# A two-helix minibinder against L-2-amino-thiazoline-4-carboxylic acid hydrolase

The binder covered a largely helical surface near the N terminus of L-2-amino-thiazoline-4-carboxylic acid hydrolase, where hydrophobic side chains lay among charged and polar ones. All structures and binding effects described here came from calculation, not experiment.

Target sequence: MNWNAERHHLTEQLEILKKLKERFGEEAIEIASQARLEVHKTWIRQWSQNASGRPSDIFNHSAFGVTSADESLLEYEVLEDTEEKFEVHITNCKYAEFYIAQGEPEIGYAMHCALDFGEAAAFSPDMILKRTKTLMQGDNCCNHCYERLPSRR

Starting binder: DKKELFKLFIAKYAVFKKYKKAVQKIDEKSGGKDTKKVRRKRRRLEKIFKKFRKMIKKQFEKLIK

Structure prediction before any mutation:
Amino acid sequence: MNWNAERHHLTEQLEILKKLKERFGEEAIEIASQARLEVHKTWIRQWSQNASGRPSDIFNHSAFGVTSADESLLEYEVLEDTEEKFEVHITNCKYAEFYIAQGEPEIGYAMHCALDFGEAAAFSPDMILKRTKTLMQGDNCCNHCYERLPSRR
Amino acid sequence: DKKELFKLFIAKYAVFKKYKKAVQKIDEKSGGKDTKKVRRKRRRLEKIFKKFRKMIKKQFEKLIK
């Protein structure tokens, strides 16, 4: 799937979300975000069954690292990639670019960035995402750090 | 109906995610090659996805009034 098809979907989705917000208030965005996360968790749990278990596997699944043959969704710099830690700074994100250009970075955060924490937890019970900056919020990068907590014995 | 409107939103997202996963599987299976067979499979999936997308959007617009 190319970025043009993705952008069309995002435009329609954003139109729907704005209408829901207009009719039901800000609560509508929170409800939509949680419902979207539940759908996403189903696919992440399926993906995790086939993953190696490294923290980088979360990043390499369809949500972040796979696009159509024409374009990547993300530009990023890998800072660390070990059995226990994957640290990556995302320096460009087509989702952030889209929502900021639409004047709706808060909706973009709720629909995409906010889900990243629940996605990490859904991937593995010992996985945690640490992040304090996002492009969507106007920072210079998204500073994702995925860490595997020690296994219990 | 508030409940029905959110169900349509979720259905639209779920259909889109299924479509993305199906395209991803085709690309993984082909090693990223752009053959006639791969292009035909993608176009078939895209046609089905567009049909569902339009149907859900139409129903949403009807109910949001």
């Amino acid at each position: 799937m190319n970025w043009n098809a993705e952008r069309h979907h995002l435009t329609e989705q954003l139109e729907i979300l704005k209408k829901l917000k207009e009719r039901f208030g800000e609560e509508a965005i929170e409800i939509a975000s949680q419902a979207r996360l539940e759908v996403h968790k189903t696919w992440i749990r399926q993906w995790s069954q086939n993953a190696s278990g490294r923290p980088s596997d979360i990043f390499n699944h369809s949500a972040f690292g796979v696009t159509s043959a024409d374009e990547s969704l993300l530009e990023y710099e890998v800072l660390e990639d070990t059995e226990e830690k994957f640290e990556v700074h995302i320096t460009n994100c087509k989702y952030a670019e889209f929502y900021i250009a639409q004047g709706e970075p808060e909706i973009g955060y709720a629909m995409h960035c906010a889900l990243d924490f629940g996605e990490a937890a859904a991937f593995s019970p010992d996985m945690i995402l640490k992040r304090t900056k996002t492009l969507m919020q106007g920072d210079n990068c998204c500073n994702h750090c995925y860490e595997r907590l020690p296994s219990r014995r | 109906d508030k409940k029905e409107l959110f169900k349509l939103f979720i259905a639209k997202y779920a259909v889109f995610k299924k479509y993305k996963k199906a395209v991803q599987k085709i690309d993984e299976k082909s090693g990223g090659k752009d053959t006639k067979k791969v292009r035909r499979k993608r176009r078939r999936l895209e046609k089905i996805f567009k049909k569902f997308r339009k149907m859900i959007k139409k129903q949403f617009e009807k109910l949001i009034k």

At the start, the binder's first helix stretched from target Phe24, past Ala32 and Val39, to Trp43 and Met1. Its second helix met target Glu12, Ile16, Lys19, Leu20 and Arg23. Each mutant was built from, and compared with, the best design so far, called the template.

## 1. I64L

Binder Ile64 rested against target Arg23 and made a backbone hydrogen bond to it. Changing it to leucine was predicted to impair binding severely. The mutant could not be placed reliably on the target. Leucine is as large as isoleucine but branches farther from the backbone, so side-chain shape may have mattered here.

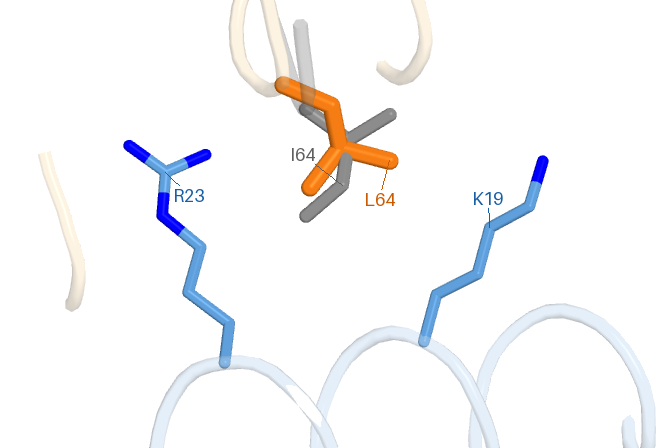
I64L near target Lys19 and Arg23, with the old side chain in gray, the new one in orange and target residues in blue. Here and below, any dashes link polar atoms that lie close in one sampled model; the discussion ignores those that don't recur across predictions.

## 2. F9L and K21H

Binder Phe9 touched target Gln13, Ile16, Leu17 and Ala32, while binder Lys21 lay against target Trp43. With both changed, the modelled interaction got stronger, and this mutant became the template.

Leu9 contacted target Ile31 and Ala32, and His21 stayed on Trp43. The binder also shifted: its Lys2 and Leu5 left target Phe24, the former for Glu27 and Ile31, the latter for Leu20. A smaller residue at position 9 may have let the helix settle differently, though neither change was tested alone.

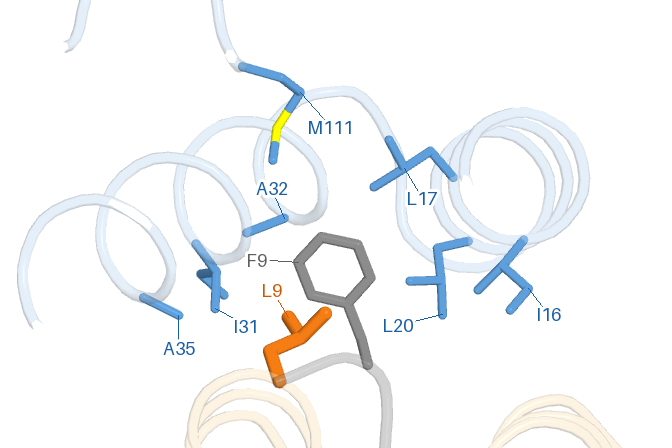
F9L among target Ile16, Leu17, Leu20, Ile31, Ala32, Ala35 and Met111.

## 3. Y13L and F16L

Binder Tyr13 contacted target Ala35, Arg36, Val39 and Met111, and binder Phe16 touched target Gln13. The double leucine mutant came out far behind in the prediction, with no dependable binding position. Leucine probably could not replace the broad surface of an aromatic ring at one or both sites.

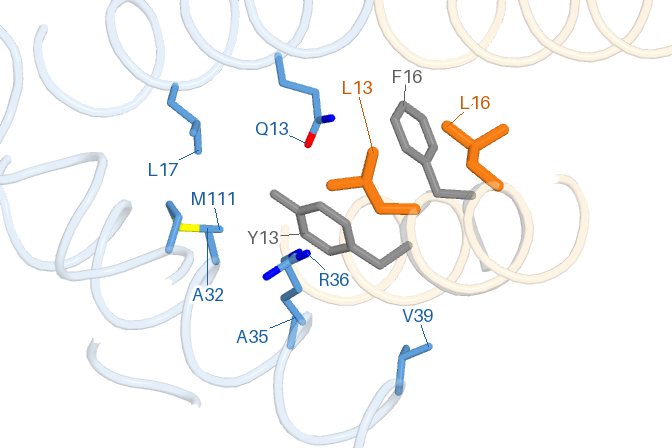
Y13L and F16L laid onto the template's pose, near target Gln13, Ala35, Arg36, Val39 and Met111.

## 4. I10V and L63D

Binder Ile10 sat against target Ala35 and Val39, whereas binder Leu63 only grazed target Phe24. The calculation strongly disfavored this pair. Val10 scarcely reached its neighbors, Asp63 made no lasting target contact, and the binder shifted, returning its Lys2 and Leu5 to target Phe24. Lost packing or a new charge near a hydrophobic patch could have been responsible; this mutant could not distinguish them.

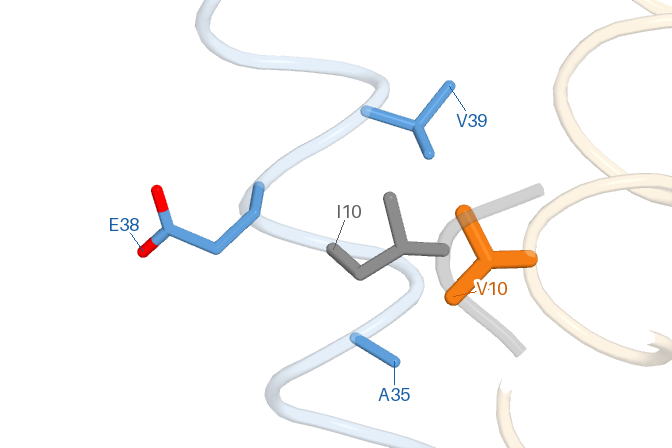
I10V beside target Ala35, Glu38 and Val39.

## 5. I10Q and K17L

Binder Ile10, on target Ala35 and Val39, was changed along with binder Lys17, which lay across target Val39 and Trp43. The result was predicted to be highly deleterious. Gln10 only brushed target Ala35, Glu38 and Val39, while Leu17 kept the lysine's partners. A polar amide may have suited the nonpolar patch poorly, but the loss of lysine could also have contributed.

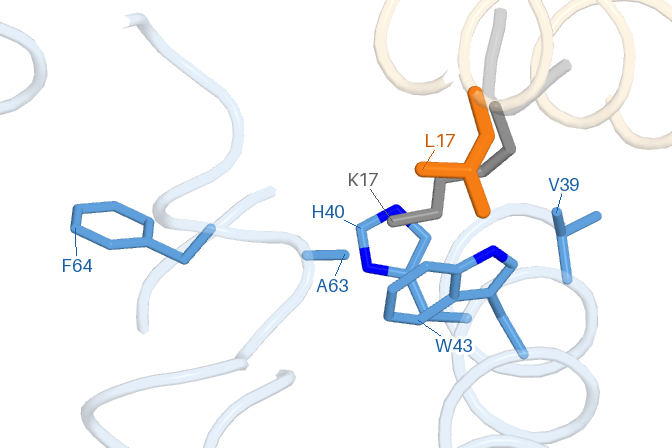
K17L near target Val39, His40, Trp43, Ala63 and Phe64.

## 6. K17E

Here only binder Lys17, the neighbor of target Val39 and Trp43, was changed. The modelled interaction got weaker. Glu17 kept Val39 and hydrogen-bonded to target His40, but lost Trp43. Lysine's long chain and positive charge can both interact well with a tryptophan ring, and the new hydrogen bond apparently did not compensate.

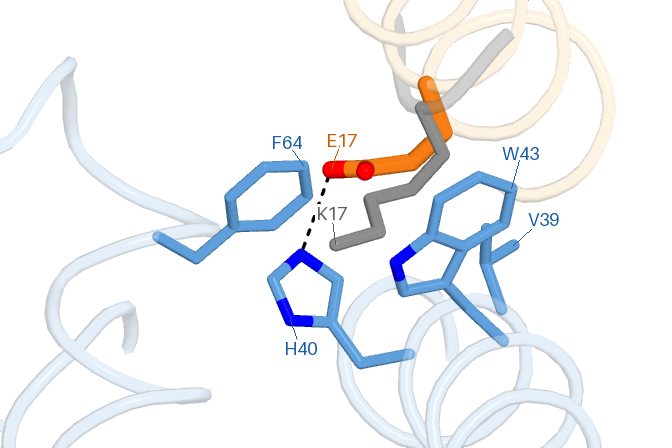
K17E near target Val39, His40, Trp43 and Phe64.

## 7. A14V

The methyl group of binder Ala14 touched target Val39. Valine in its place came out behind in the prediction. It still touched Val39 but found no new partner, and the hydrogen bond to target Gln13 passed from binder Lys12 to binder Tyr13. The extra bulk may have nudged the helix, and valine is also a poorer helix former than alanine.

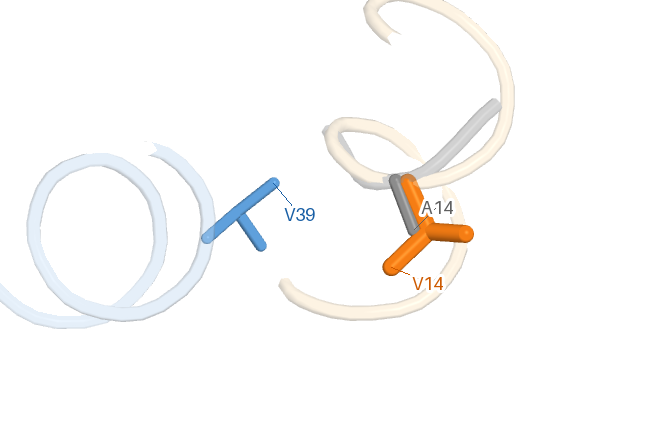
A14V beside target Val39.

## 8. K17L and F49M

Binder Lys17 contacted target Val39 and Trp43, and binder Phe49 rested on target His9. Together these changes were predicted to impair binding greatly. Met49 kept His9, but in a shifted pose Leu17 met target Arg36 instead. Binder Lys2 lost its salt bridge to target Glu27 and approached the like-charged Arg23. K17L was shared with mutant 5, which cast suspicion on it without isolating it.

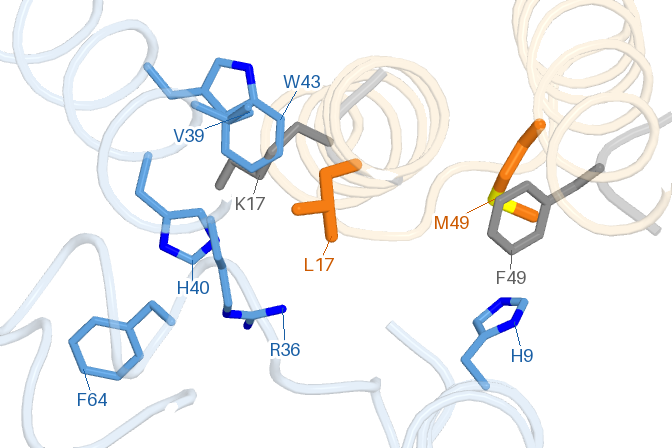
K17L and F49M with target His9, Arg36, Val39, His40, Trp43 and Phe64.

## 9. A14I and R42A

Binder Ala14 touched target Val39, while binder Arg42 had no persistent target contact. This mutant was heavily disfavored by the calculation. Ile14 stayed on Val39, Ala42 made no steady contact, and binder Phe49 lost target His9. Target Gln13 switched partners as in A14V, consistent with crowding at position 14, although R42A might have affected the binder's own fold.

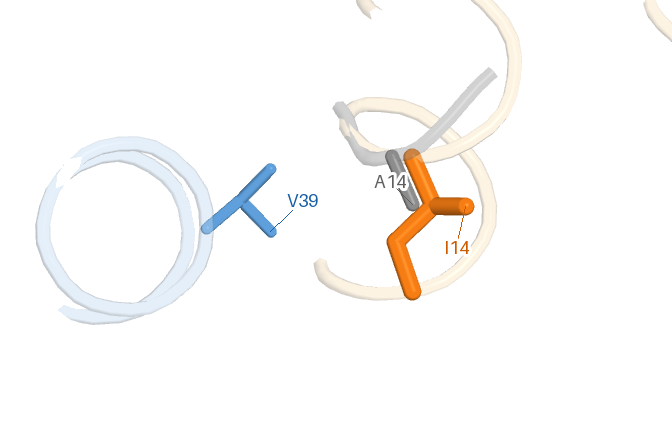
A14I beside target Val39.

## 10. D27E

Binder Asp27 lay just within reach of target Met1. Lengthening it to glutamate was predicted to be neutral, so the template was kept. Glu27 hydrogen-bonded to the Met1 backbone, but a bond at a probably exposed chain end competes with water and may have been worth little.

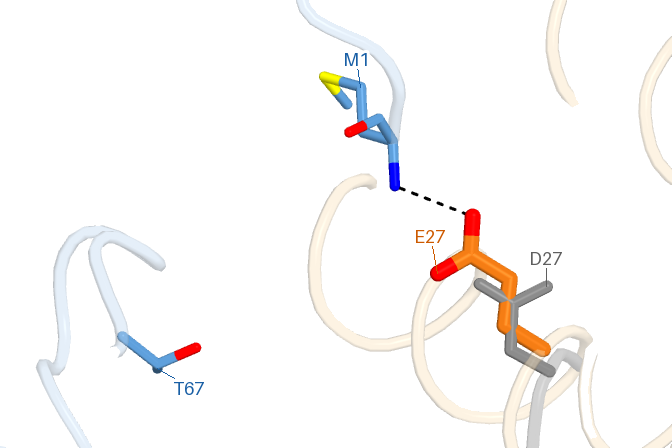
D27E near target Met1 and Thr67.

## 11. I64Q

In the template, binder Ile64 nestled against target Lys19, Leu20 and Arg23, with a backbone hydrogen bond to Arg23. With glutamine there, the modelled interaction got much weaker, and no reliable pose emerged. Since leucine had also fared badly, the site seemed to need isoleucine's particular shape as well as nonpolar character.

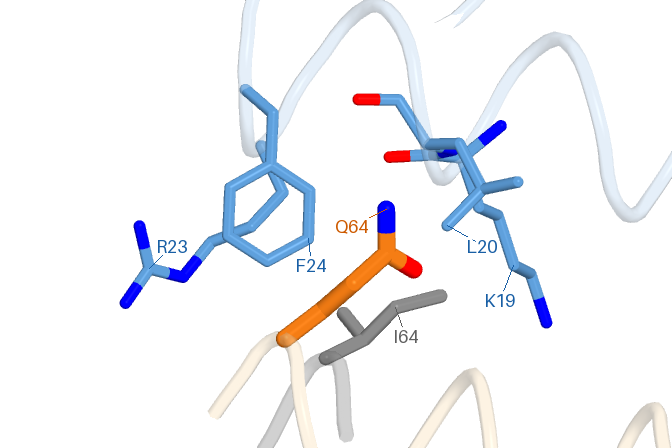
I64Q laid onto the template's pose, near target Lys19, Leu20, Arg23 and Phe24.

## 12. K12Y

Binder Lys12 hydrogen-bonded to target Gln13. Tyrosine at this position was predicted to be beneficial, and the mutant became the new template.

Tyr12 kept a hydrogen bond to Gln13 and also lay against it. Nearby, binder Phe16 moved from target Gln13 to His9, and binder Val23 gained target Met1, while binder Ile10 lost target Val39 and binder Tyr13 lost target Ala35. The likely advantage was that tyrosine offered both a polar group and a fairly rigid packing surface.

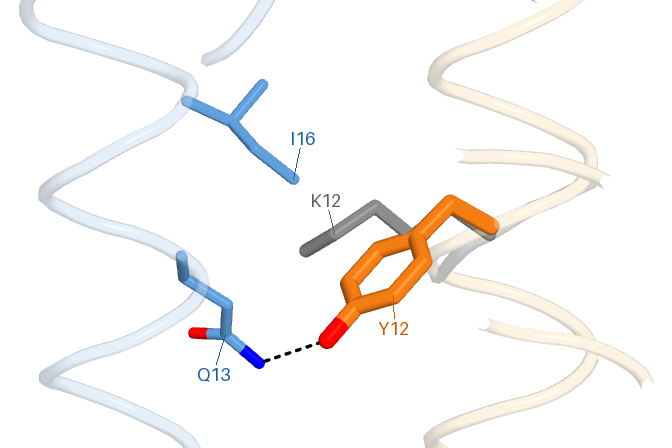
K12Y beside target Gln13 and Ile16.

## 13. D27E

Binder Asp27, still only skimming target Met1, was changed on the new template. The mutant came out level in the prediction. Glu27 again hydrogen-bonded to the Met1 backbone, suggesting once more that this peripheral bond added little.

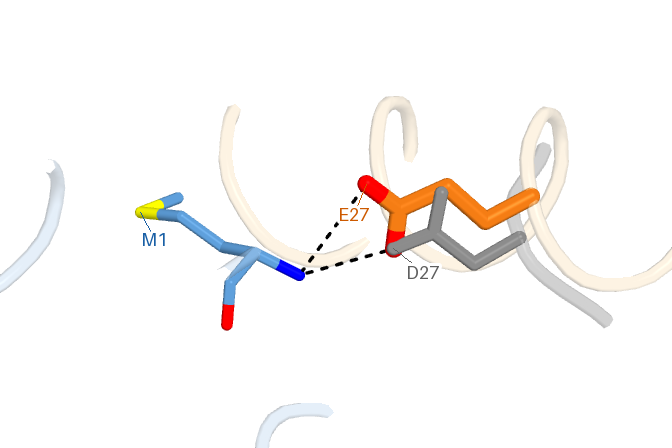
D27E beside target Met1.

## 14. K57L

Binder Lys57 made no regular contact with the target. The calculation neither favored nor disfavored leucine there, and the template stood. Leu57 did reach target Ile16, but binder Phe60 already covered that residue, perhaps leaving little to gain.

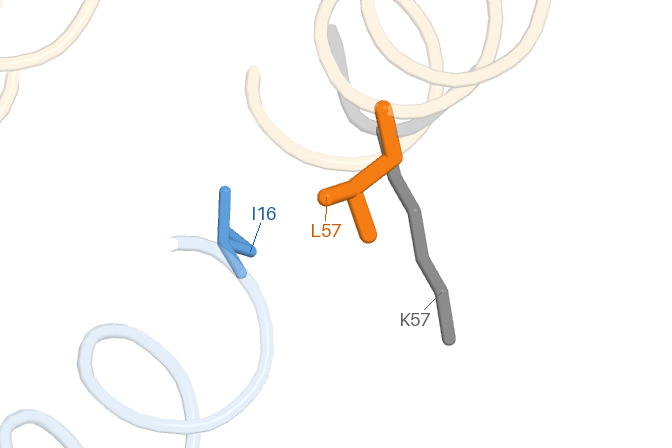
K57L beside target Ile16.

## 15. F16W

Binder Phe16 rested on target His9. Enlarging it to tryptophan left the modelled interaction about as strong as before, and the change was not kept. Trp16 spread over target His9, Leu10 and Gln13, while the hydrogen bond to Gln13 passed from binder Tyr12 to binder Tyr13. The site evidently had room for a larger ring, but gains and losses may have cancelled.

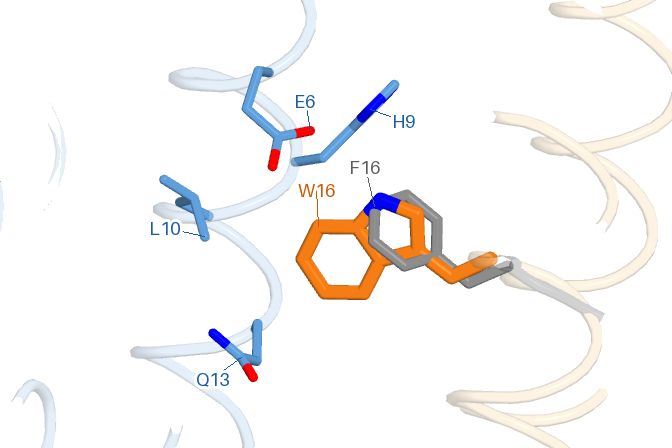
F16W near target Glu6, His9, Leu10 and Gln13.

## 16. F6K and A14G

Binder Phe6 covered target Ile31, Gln34 and Ala35, and binder Ala14 touched target Val39. The pair was predicted to be neutral and was not carried forward. Lys6 kept Ile31 and formed a salt bridge with target Glu38, which may have offset the lost ring. Gly14 hardly reached Val39, and binder Tyr13 also lost that contact.

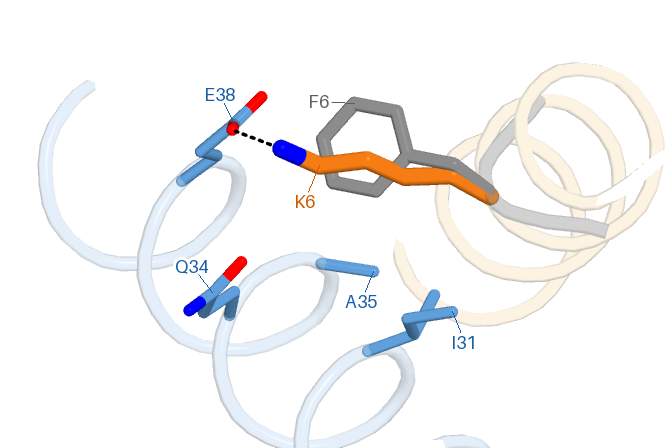
F6K near target Ile31, Gln34, Ala35 and Glu38.

## 17. I10V

Binder Ile10 now touched only target Ala35. Trimming it to valine was predicted neither to improve nor to impair binding, so isoleucine stayed. Val10 kept the Ala35 contact, making the extra carbon look dispensable. This pointed toward L63D as the problem in mutant 4, although the templates differed.

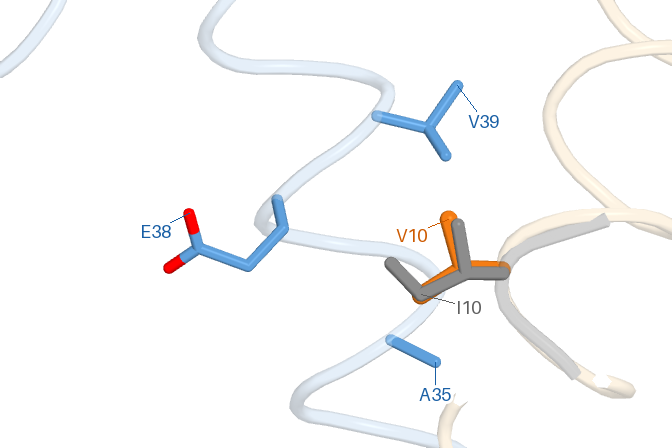
I10V beside target Ala35, Glu38 and Val39.

## 18. K65Q

The binder's last residue, Lys65, made only glancing contact with target Arg23. Glutamine came out about even in the prediction and was not adopted. Its contact was just as faint, so the charge here probably mattered little. Binder Lys17 lost target Val39, a distant effect with no clear explanation.

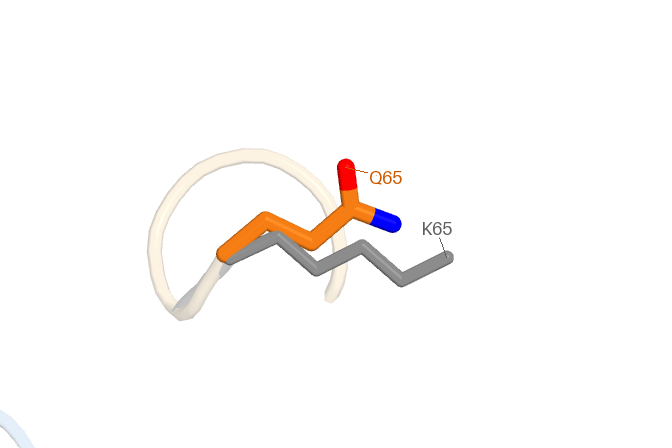
K65Q, with no target residue close enough to be drawn.

## 19. A14G

Binder Ala14, against target Val39, was changed to glycine alone. The predicted effect was neutral, and the template remained. As in mutant 16, Gly14 scarcely met Val39 and binder Tyr13 lost it. Position 14 thus seemed to tolerate shrinking better than growing, and F6K now looked roughly neutral in its own right.

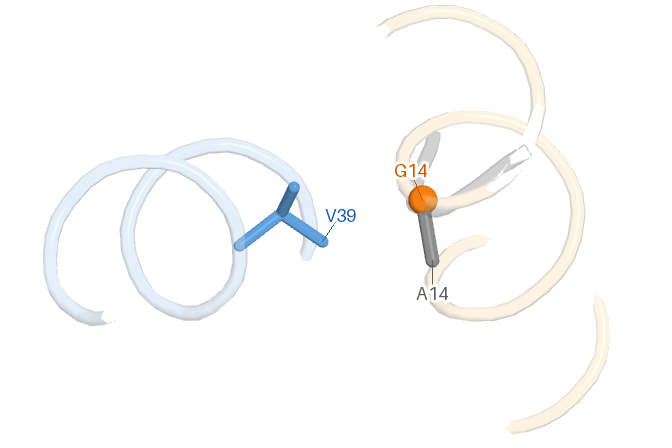
A14G beside target Val39.

## The final design and what the target wanted

The best design was mutant 12, carrying F9L, K12Y and K21H. It came out far ahead of the starting binder in the prediction, with a confidently modelled interface.

Final binder: DKKELFKLLIAYYAVFKKYKHAVQKIDEKSGGKDTKKVRRKRRRLEKIFKKFRKMIKKQFEKLIK

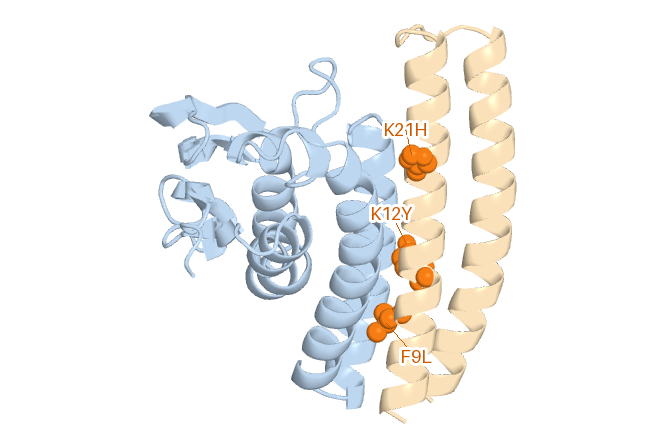
The final complex, with the target in pale blue, the binder in pale orange and the side chains that differ from the start as orange spheres.

The predictions favored a hydrophobic core, with binder Leu5, Leu9 and isoleucine or valine at position 10 spanning target Leu20, Ala28, Ile31, Ala32 and Ala35. Leu9 arrived together with His21, on target Trp43, so the two shared the credit. Tyrosine was favored at binder position 12, where it both covered and hydrogen-bonded to target Gln13. Aromatic rings appeared best kept at position 13, against target Arg36, Val39 and Met111, and at position 16, against target His9.

The calculations also favored a small residue at binder position 14 facing target Val39, lysine at 17 across target Trp43, and isoleucine at 64 against target Lys19, Leu20 and Arg23. Binder Phe60, on target Ile16 and Leu20, was never tested. Nor were the salt bridges from binder Lys2, Lys20 and Arg53 to target Glu27, Glu6 and Glu12, respectively.

The changes to avoid, on these predictions, were branched bulk at binder position 14, glutamate at 17, and leucine or glutamine at 64. Evidence from paired changes also argued against leucine at both 13 and 16, leucine at 17, glutamine at 10 and aspartate at 63. Adding contacts at positions 27 and 57 brought no predicted gain.